# A minibinder against a tautomerase family protein

The target was a tautomerase family protein from an Actinomycetes bacterium.

Target sequence: MPYTKVYATAGRTPEQKQALMAAVHRGLVDGAGIPDWDKQIRLFEFGPDDMLLPDTDDYASYLLIEVTGYPRSLEVKRDLYASLVTQLETVGVDRKDTKIIYFDIQPDSWGVQGGRAGSDVAAEAAAGADTGWSAKY

Starting binder: MTLRKIPPEKEIINLAKQFGPDVYLYKDDDGNIYVLIEYKGKEYRFIVPAELSDEDSSDTIELVILYIVEKENN

Folding the sequences together gives this model.
């Protein structure tokens, strides 16, 4: 379920944009076990007049990834960060230029299934949907 | 009714390992997913309808895992 924003320097071709987003998706698949069909990647591009950066940073190679998803352990996050930088290298992004922020979002902060709170969906499923079936058929 | 055991998605397995619940999935002939979650000596059983998208189905299972863990630890 993660929704991922990619903040990047402008100037990529359409093919390069698709390759960049695909590398981010592969990083999520390999590092966090996200299903291949669960593609939720959005690219935001910025010209040099739209960024204010530390003097030691280079606008030309800037990349920030914000991953918003369910809470995960540090172990899963370490694997995700390593996978993201590895996959991005395959499309020409140096790992020193990749910055990653993970936002842990609790179930009550998700609107799902046509506007239901994720916590309400979970509580209803846990409390009321028991059909009396036995596990392990 | 015939249920066949199916493996959870890797994301669900990782979440369960992180927090401790055991998760078992079964599918009927109509595509409904029967979910058993065992945690701290309790069993939670529910059905994910076949009509839900893959995303909504996966989310439902993950949201219930997170809910159970919070409920049973507070």
């Amino acid at each position: 379920m993660p929704y991922t924003k990619v903040y990047a320097t402008a100037g990529r071709t359409p093919e390069q944009k698709q390759a960049l987003m695909a590398a981010v998706h592969r990083g999520l698949v390999d590092g966090a076990g996200i299903p291949d069909w669960d593609k939720q990647i959005r690219l935001f591009e910025f010209g040099p007049d739209d960024m204010l950066l530390p003097d030691t940073d280079d606008y030309a190679s800037y990349l920030l990834i914000e991953v918003t998803g369910y809470p995960r352990s540090l172990e899963v996050k370490r694997d995700l960060y390593a996978s993201l930088v590895t996959q991005l290298e395959t499309v020409g992004v140096d790992r020193k230029d990749t910055k990653i922020i993970y936002f842990d979002i609790q179930p009550d902060s998700w609107g799902v299934q046509g506007g239901r709170a994720g916590s309400d969906v979970a509580a209803e499923a846990a409390a009321g949907a028991d059909t009396g079936w036995s596990a392990k058929y | 009714m015939t249920l066949r055991k199916i493996p959870p998605e890797k994301e669900i397995i990782n979440l369960a390992k992180q927090f401790g619940p055991d998760v078992y999935l079964y599918k009927d002939d109509d595509g409904n997913i029967y979910v058993l979650i065992e945690y701290k000596g309790k069993e939670y059983r529910f059905i994910v309808p076949a009509e839900l998208s893959d995303e909504d189905s996966s989310d439902t299972i993950e949201l219930v895992i997170l809910y159970i863990v919070e409920k049973e630890n507070n």

All structures and outcomes here were computed rather than measured, and real binding may differ.

## The sheet and the target's Trp133

The first mutant paired Phe46→Ile, in the binder's third strand, with Leu66→Met, in its second helix. Predicted binding moved in neither direction. Ile46 kept the phenylalanine's contact with target Ala125 and also reached Ala129, while Met66 held target Tyr70 and Pro107 but let go of Pro71. These looked like even trades between hydrophobic side chains, and the starting design remained the incumbent.

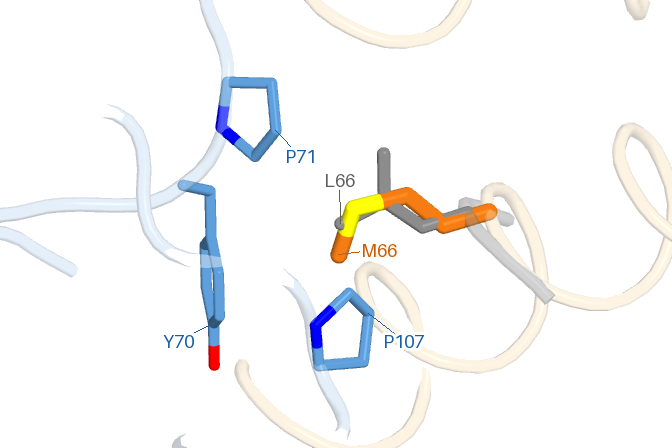
Leu66→Met beside target Tyr70, Pro71 and Pro107, with the old side chain gray, the new one orange and target residues blue. Throughout, dashed lines are the polar contacts of just the one model drawn; only those that persist from model to model count as bonds in the text.

Once Ile47→Val was introduced in the third strand, the modelled binding was neither tighter nor weaker. The shorter side chain leaned on target Trp133 instead of Thr131, and binder Tyr26 slipped off target Ala135. The extra methyl group apparently mattered little, and isoleucine stayed.

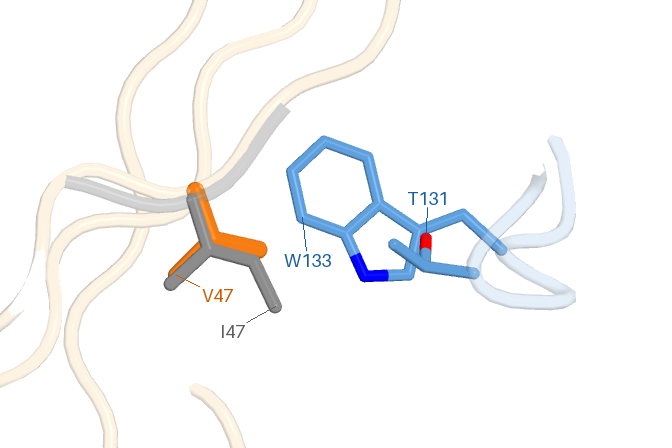
Ile47→Val near target Thr131 and Trp133.

Arg45→Lys, on the same strand, made for an essentially unchanged binder in the prediction. Lysine preserved the positive charge, lay against target Trp133 as arginine had, and added a hydrogen bond to its backbone. Elsewhere, binder Asp59 lost its hydrogen bond to target Tyr70. The mutation was not kept.

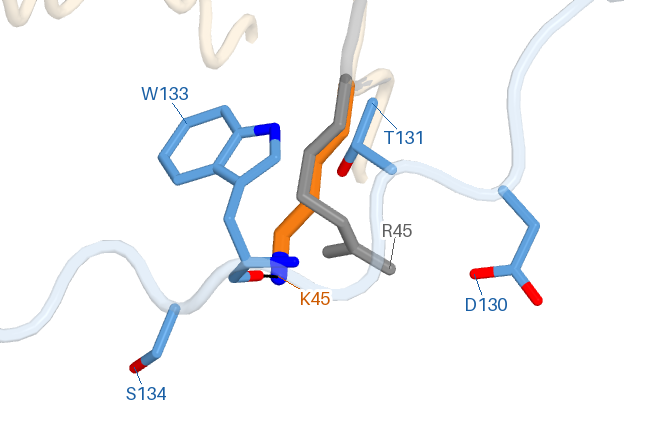
Arg45→Lys with target Asp130, Thr131, Trp133 and Ser134.

Tyr24→His and Leu36→Phe, in the first and second strands, left computed binding level. Position 24 had no consistent partner in either form. Phe36 lost the leucine's contact with target Trp133, and binder Tyr26 came away from Trp133 and Ala135, while binder Glu62 gained a salt bridge to target Arg72. This edge of the tryptophan's cover seemed dispensable, or its loss was offset. The incumbent stood.

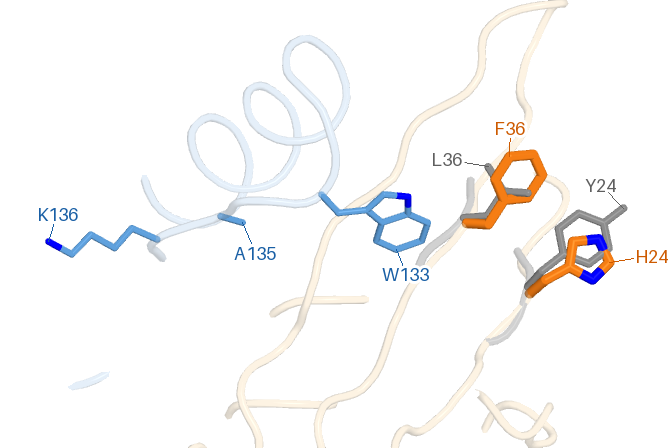
Leu36→Phe and Tyr24→His with target Trp133, Ala135 and Lys136.

With Arg45→Met in place, the binder was expected to hold about as well as before. Methionine still rested on target Trp133, suggesting that a long, flexible side chain could serve here without a charge. Binder Tyr26 and Leu36 lost contacts nearby, and the Glu62 salt bridge to target Arg72 reappeared. Arginine was retained.

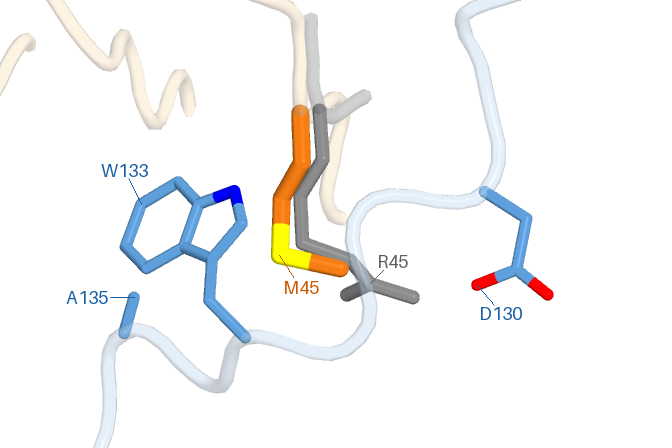
Arg45→Met near target Asp130, Trp133 and Ala135.

## The helices and the adjoining strands

Asn14→Phe in the first helix, with Asp54→His and Thr60→Asn in the second, made for a worse predicted binder. Asn14 had only grazed target Ala32 and Gly33, Asp54 had rested on Trp37, and Thr60 had hydrogen-bonded to Gln113. The mutant could not be placed reliably on the target, so there were no new contacts to explain the decline or single out a mutation. It was dropped.

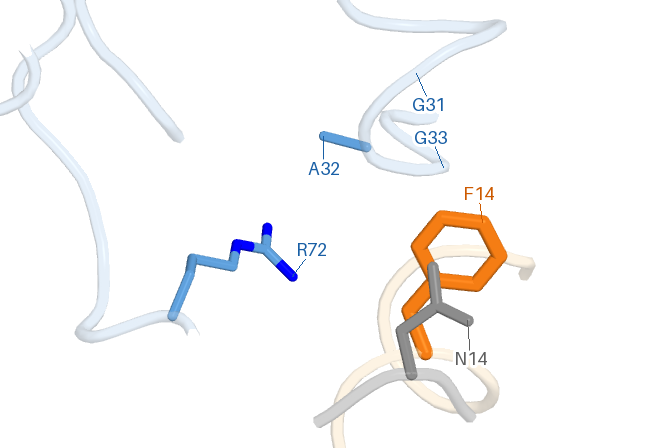
Asn14→Phe with target Gly31, Ala32, Gly33 and Arg72.

Combining Arg45→Lys and Ile47→Val in the third strand did not shift predicted binding. Lys45 lay on target Trp133, this time without the backbone hydrogen bond, and Val47 touched Thr131 as isoleucine had. These conservative swaps simply reproduced the old packing, and the starting design stayed the incumbent.

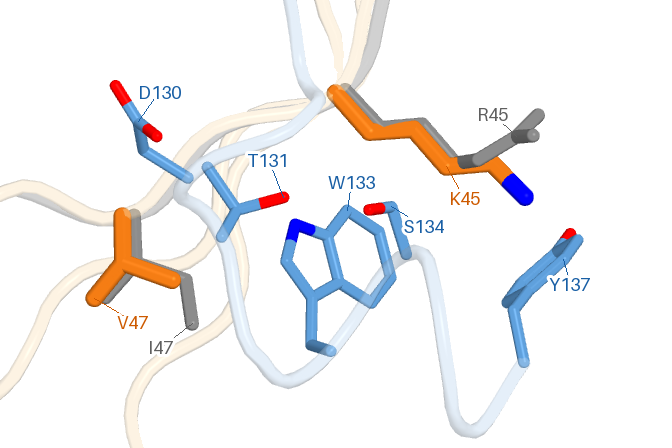
Arg45→Lys and Ile47→Val among target Asp130, Thr131, Trp133, Ser134 and Tyr137.

Once Glu62→Gln was introduced in the second helix, the design became a tighter binder in the model. Glutamine kept the contact with target Tyr70 and added a hydrogen bond to Arg72. Along the helix, binder Asp56 gained a backbone-mediated hydrogen bond with target Gln113, and Leu63 reached target Val121.

Glutamate might seem the natural partner for arginine, but that salt bridge had appeared only in mutants that brought no gain. A neutral amide probably cost less to desolvate beside the tyrosine ring, and it removed a charge from an acidic helix. This mutant became the incumbent.

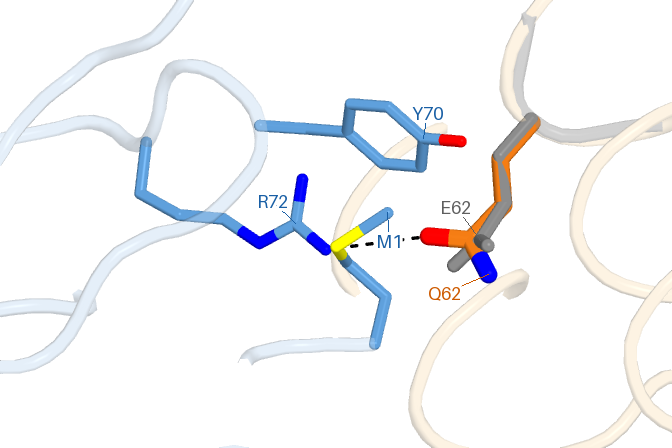
Glu62→Gln with target Met1, Tyr70 and Arg72.

Phe46→Gln in the third strand and Tyr67→Phe in the second helix made for a far worse binder by prediction. Gln46 left target Ala125 for Ala126, hydrogen-bonding to its backbone. Phe67 covered target Ala122, Ala123 and Ala126 just as tyrosine had, but binder Val64 lost Ala122. A polar group may have suited this alanine-rich helix poorly, or the tyrosine hydroxyl may have mattered in a way the contacts did not show. Both mutations were discarded.

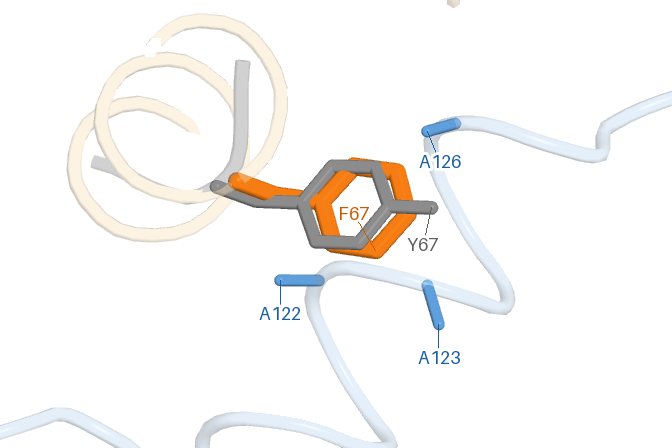
Tyr67→Phe against target Ala122, Ala123 and Ala126.

For Gln18→Leu in the first helix and Glu55→Trp in the second, computed binding went down. Leu18 spread over target Pro71, Arg72 and Ser73 but could not make the glutamine's hydrogen bond to the Ser73 backbone. Trp55 stayed on target Trp37 and removed a charge that had sat close to the like-charged Asp38, yet gave up the hydrogen bond to Tyr3. The binder's recent contacts with target Gln113 and Val121 also weakened or vanished. Added hydrophobic packing seemed a poor exchange for these polar anchors, and the incumbent stood.

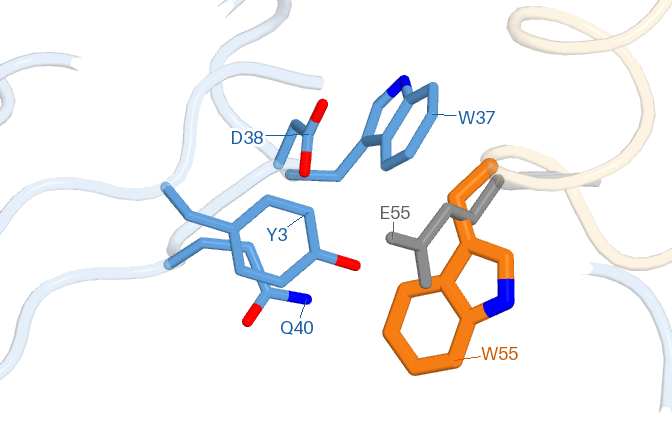
Glu55→Trp near target Tyr3, Trp37, Asp38 and Gln40.

When Gln18→Leu was combined with the strand mutations Val35→Phe and Ile47→Thr, the predicted result was a weaker binder. Leu18 again traded the hydrogen bond to target Ser73 for packing on Pro71. Phe35, like valine, only brushed target Trp133, and Thr47 lost the hold on Thr131. Leu18 was now common to two declines, which cast suspicion on it, though it was never tested alone. None of these mutations was kept.

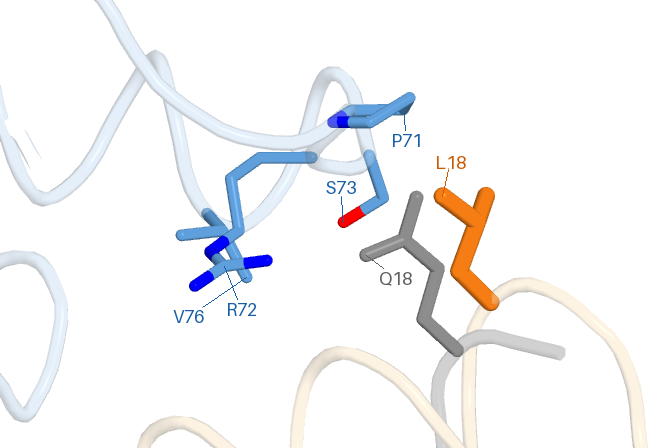
Gln18→Leu with target Pro71, Arg72, Ser73 and Val76.

Phe46→Met in the third strand and Asp56→Gly in the second helix made for a poorer binder in the model. Met46 still sat on target Ala125. Gly56, however, scarcely reached target Gln113, losing both the packing and the hydrogen bond seen with aspartate. Glycine also tends to loosen helices, making it the likelier cause, though this was not isolated. The Gln62 design remained the incumbent.

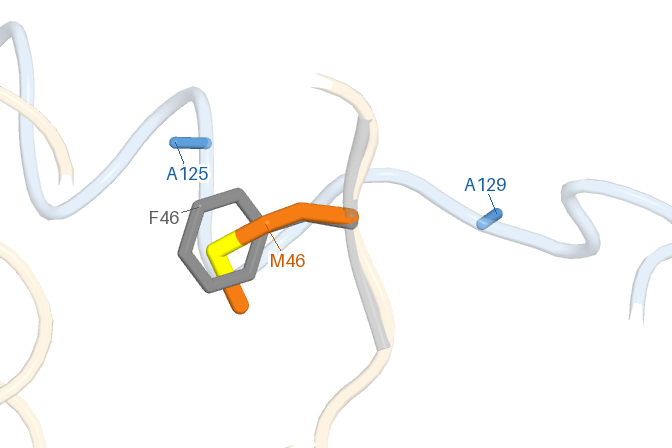
Phe46→Met beside target Ala125 and Ala129.

## The strands along the target's C-terminal stretch

With Tyr34→Arg in the second strand and Tyr44→Gln in the third, predicted binding rose. Arg34 took over the tyrosine's place on target Trp133, where a positive side chain could suit the electron-rich ring. Tyr44 had lacked a consistent contact in the incumbent, whereas Gln44 rested on target Ala126 and hydrogen-bonded to its backbone. Binder Met1 and Leu3 also closed on Trp133, and the loss of the Asp59 hydrogen bond to target Tyr70 was tolerated. The credit could not be divided, and both mutations entered the new incumbent.

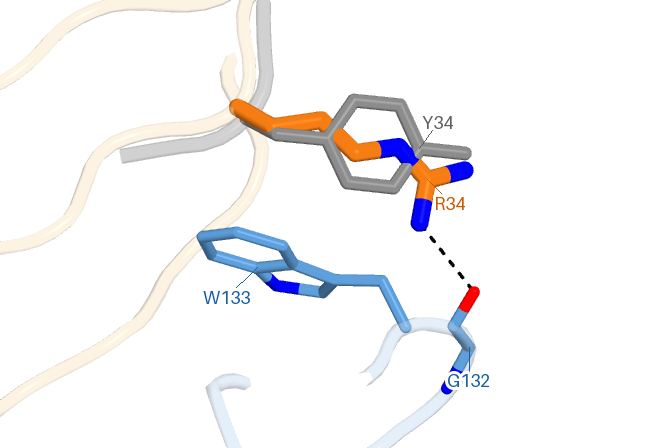
Tyr34→Arg next to target Gly132 and Trp133.

Once Phe19→Met in the first helix and Arg34→Ile and Val35→Ile in the second strand were introduced, the binder was predicted to be much weaker. Neither Met19 nor Ile35 engaged the target consistently, and binder Ile34 still touched Trp133. The third strand seemed to shift, however: Gln44 lost target Ala126 entirely, while Ile47 formed a backbone hydrogen bond with target Ala125. Losing the arginine or repacking the binder's own core could have been responsible. The mutant was set aside.

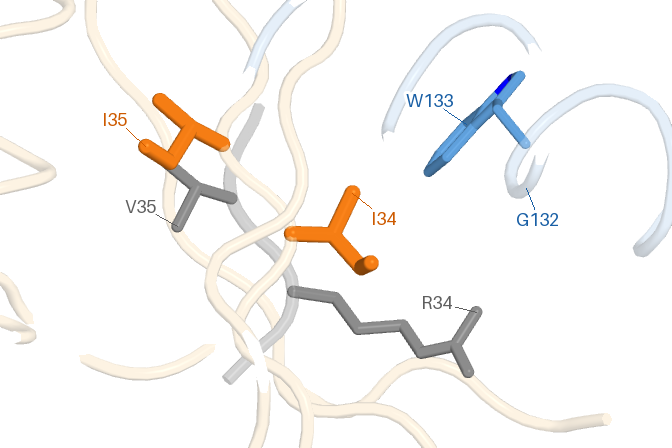
Arg34→Ile and Val35→Ile with target Gly132 and Trp133.

Ile47→Val, together with Glu51→Ser in the following loop, left the binder about the same in the prediction. Ile47 had by now only skimmed target Thr131 and Trp133, and valine settled on Asp130. Position 51 had no lasting target contact either way. Valine again appeared interchangeable with isoleucine, and the incumbent was retained.

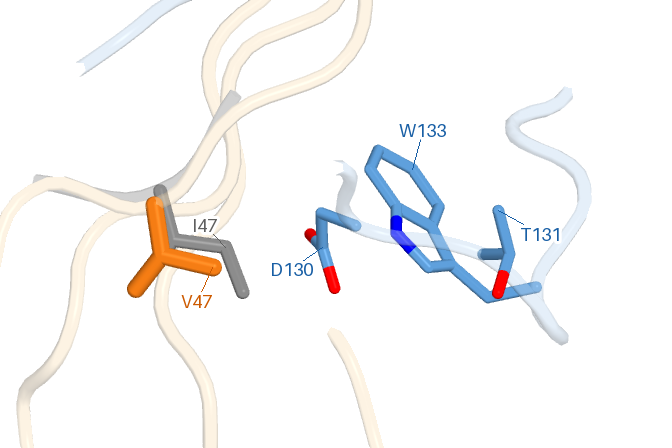
Ile47→Val near target Asp130, Thr131 and Trp133.

## The first helix and the third strand

For Glu11→Asn and Asn14→Leu in the first helix, plus Arg45→Lys in the third strand, the direction of computed binding was upward. Asn11 kept the backbone hydrogen bond to target Gly33 and the packing on Ile34. It exchanged the salt bridge to Arg72 for a backbone-mediated hydrogen bond, and removed a negative charge near target Asp38. Leu14 replaced a hydrogen bond to the backbone of target Ala32 with hydrophobic packing. Lys45 touched target Thr131 and Trp133 and bonded to the tryptophan's backbone.

Since Lys45 had been neutral in earlier backgrounds, the helix mutations were the likelier source of the gain, perhaps through relief of charge repulsion. All three passed into the new incumbent.

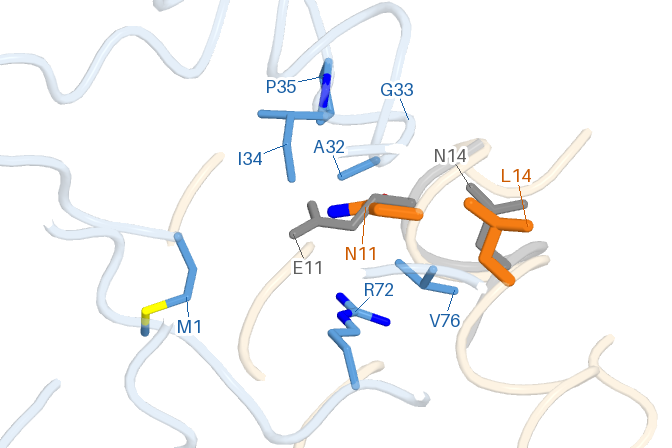
Glu11→Asn and Asn14→Leu with target Met1, Ala32, Gly33, Ile34, Pro35, Arg72 and Val76.

With Lys45→Ile introduced alone, the design became a weaker binder in the model. Isoleucine still touched target Trp133 but lost the backbone hydrogen bond and the contact with Thr131, and neighbouring binder Gln44 came off target Ala126. Uncharged methionine had been tolerated here in the starting design, so the short, branched shape probably mattered more than the missing charge. Lysine stayed.

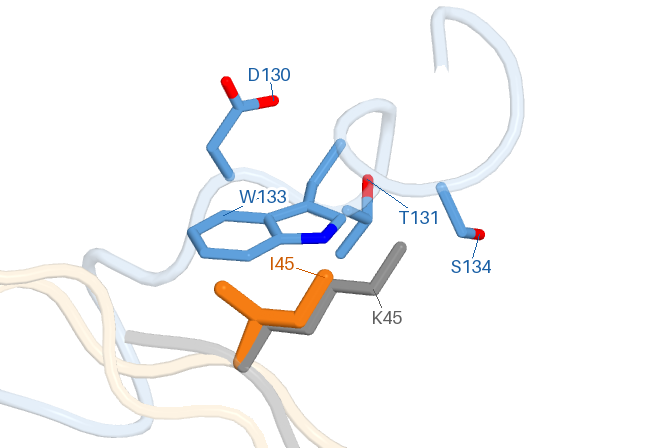
Lys45→Ile with target Asp130, Thr131, Trp133 and Ser134.

## What the target wanted

The best design carried Glu11→Asn, Asn14→Leu, Tyr34→Arg, Tyr44→Gln, Arg45→Lys and Glu62→Gln. It was predicted to bind far better than the start, with a confidently modelled interface.

Best binder: MTLRKIPPEKNIILLAKQFGPDVYLYKDDDGNIRVLIEYKGKEQKFIVPAELSDEDSSDTIQLVILYIVEKENN

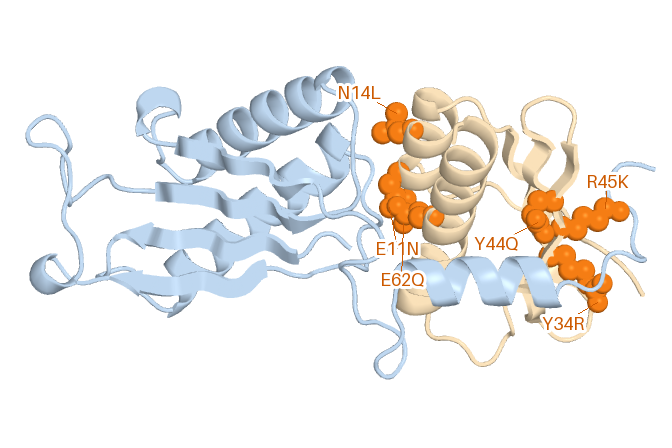
The whole final complex, with the target pale blue, the binder pale orange and side chains that differ from the start as orange spheres.

Around target Trp133, the predictions favored long, flexible side chains at binder positions 34 and 45, with Arg34 also forming a salt bridge to target Asp130 in the best design. Either isoleucine or valine served at 47. The target's alanine-rich helix was best met by hydrophobic residues at 46, 63 and 64, Tyr67, and Gln44 reaching the Ala126 backbone.

Near target Arg72, the predictions favored neutral amides over glutamate, most clearly at binder position 62 and more tentatively at 11, with Leu14 against target Ala32. They also favored keeping the binder's polar anchors: Gln18 to target Ser73, Glu55 to Tyr3 and Gln40, and Asp56 and Thr60 to Gln113.

The clearest thing to avoid was isoleucine at binder position 45. Glycine at 56, leucine at 18, tryptophan at 55, isoleucine at 34 and the Gln46 and Phe67 pair were also suspect, though each appeared only alongside other mutations.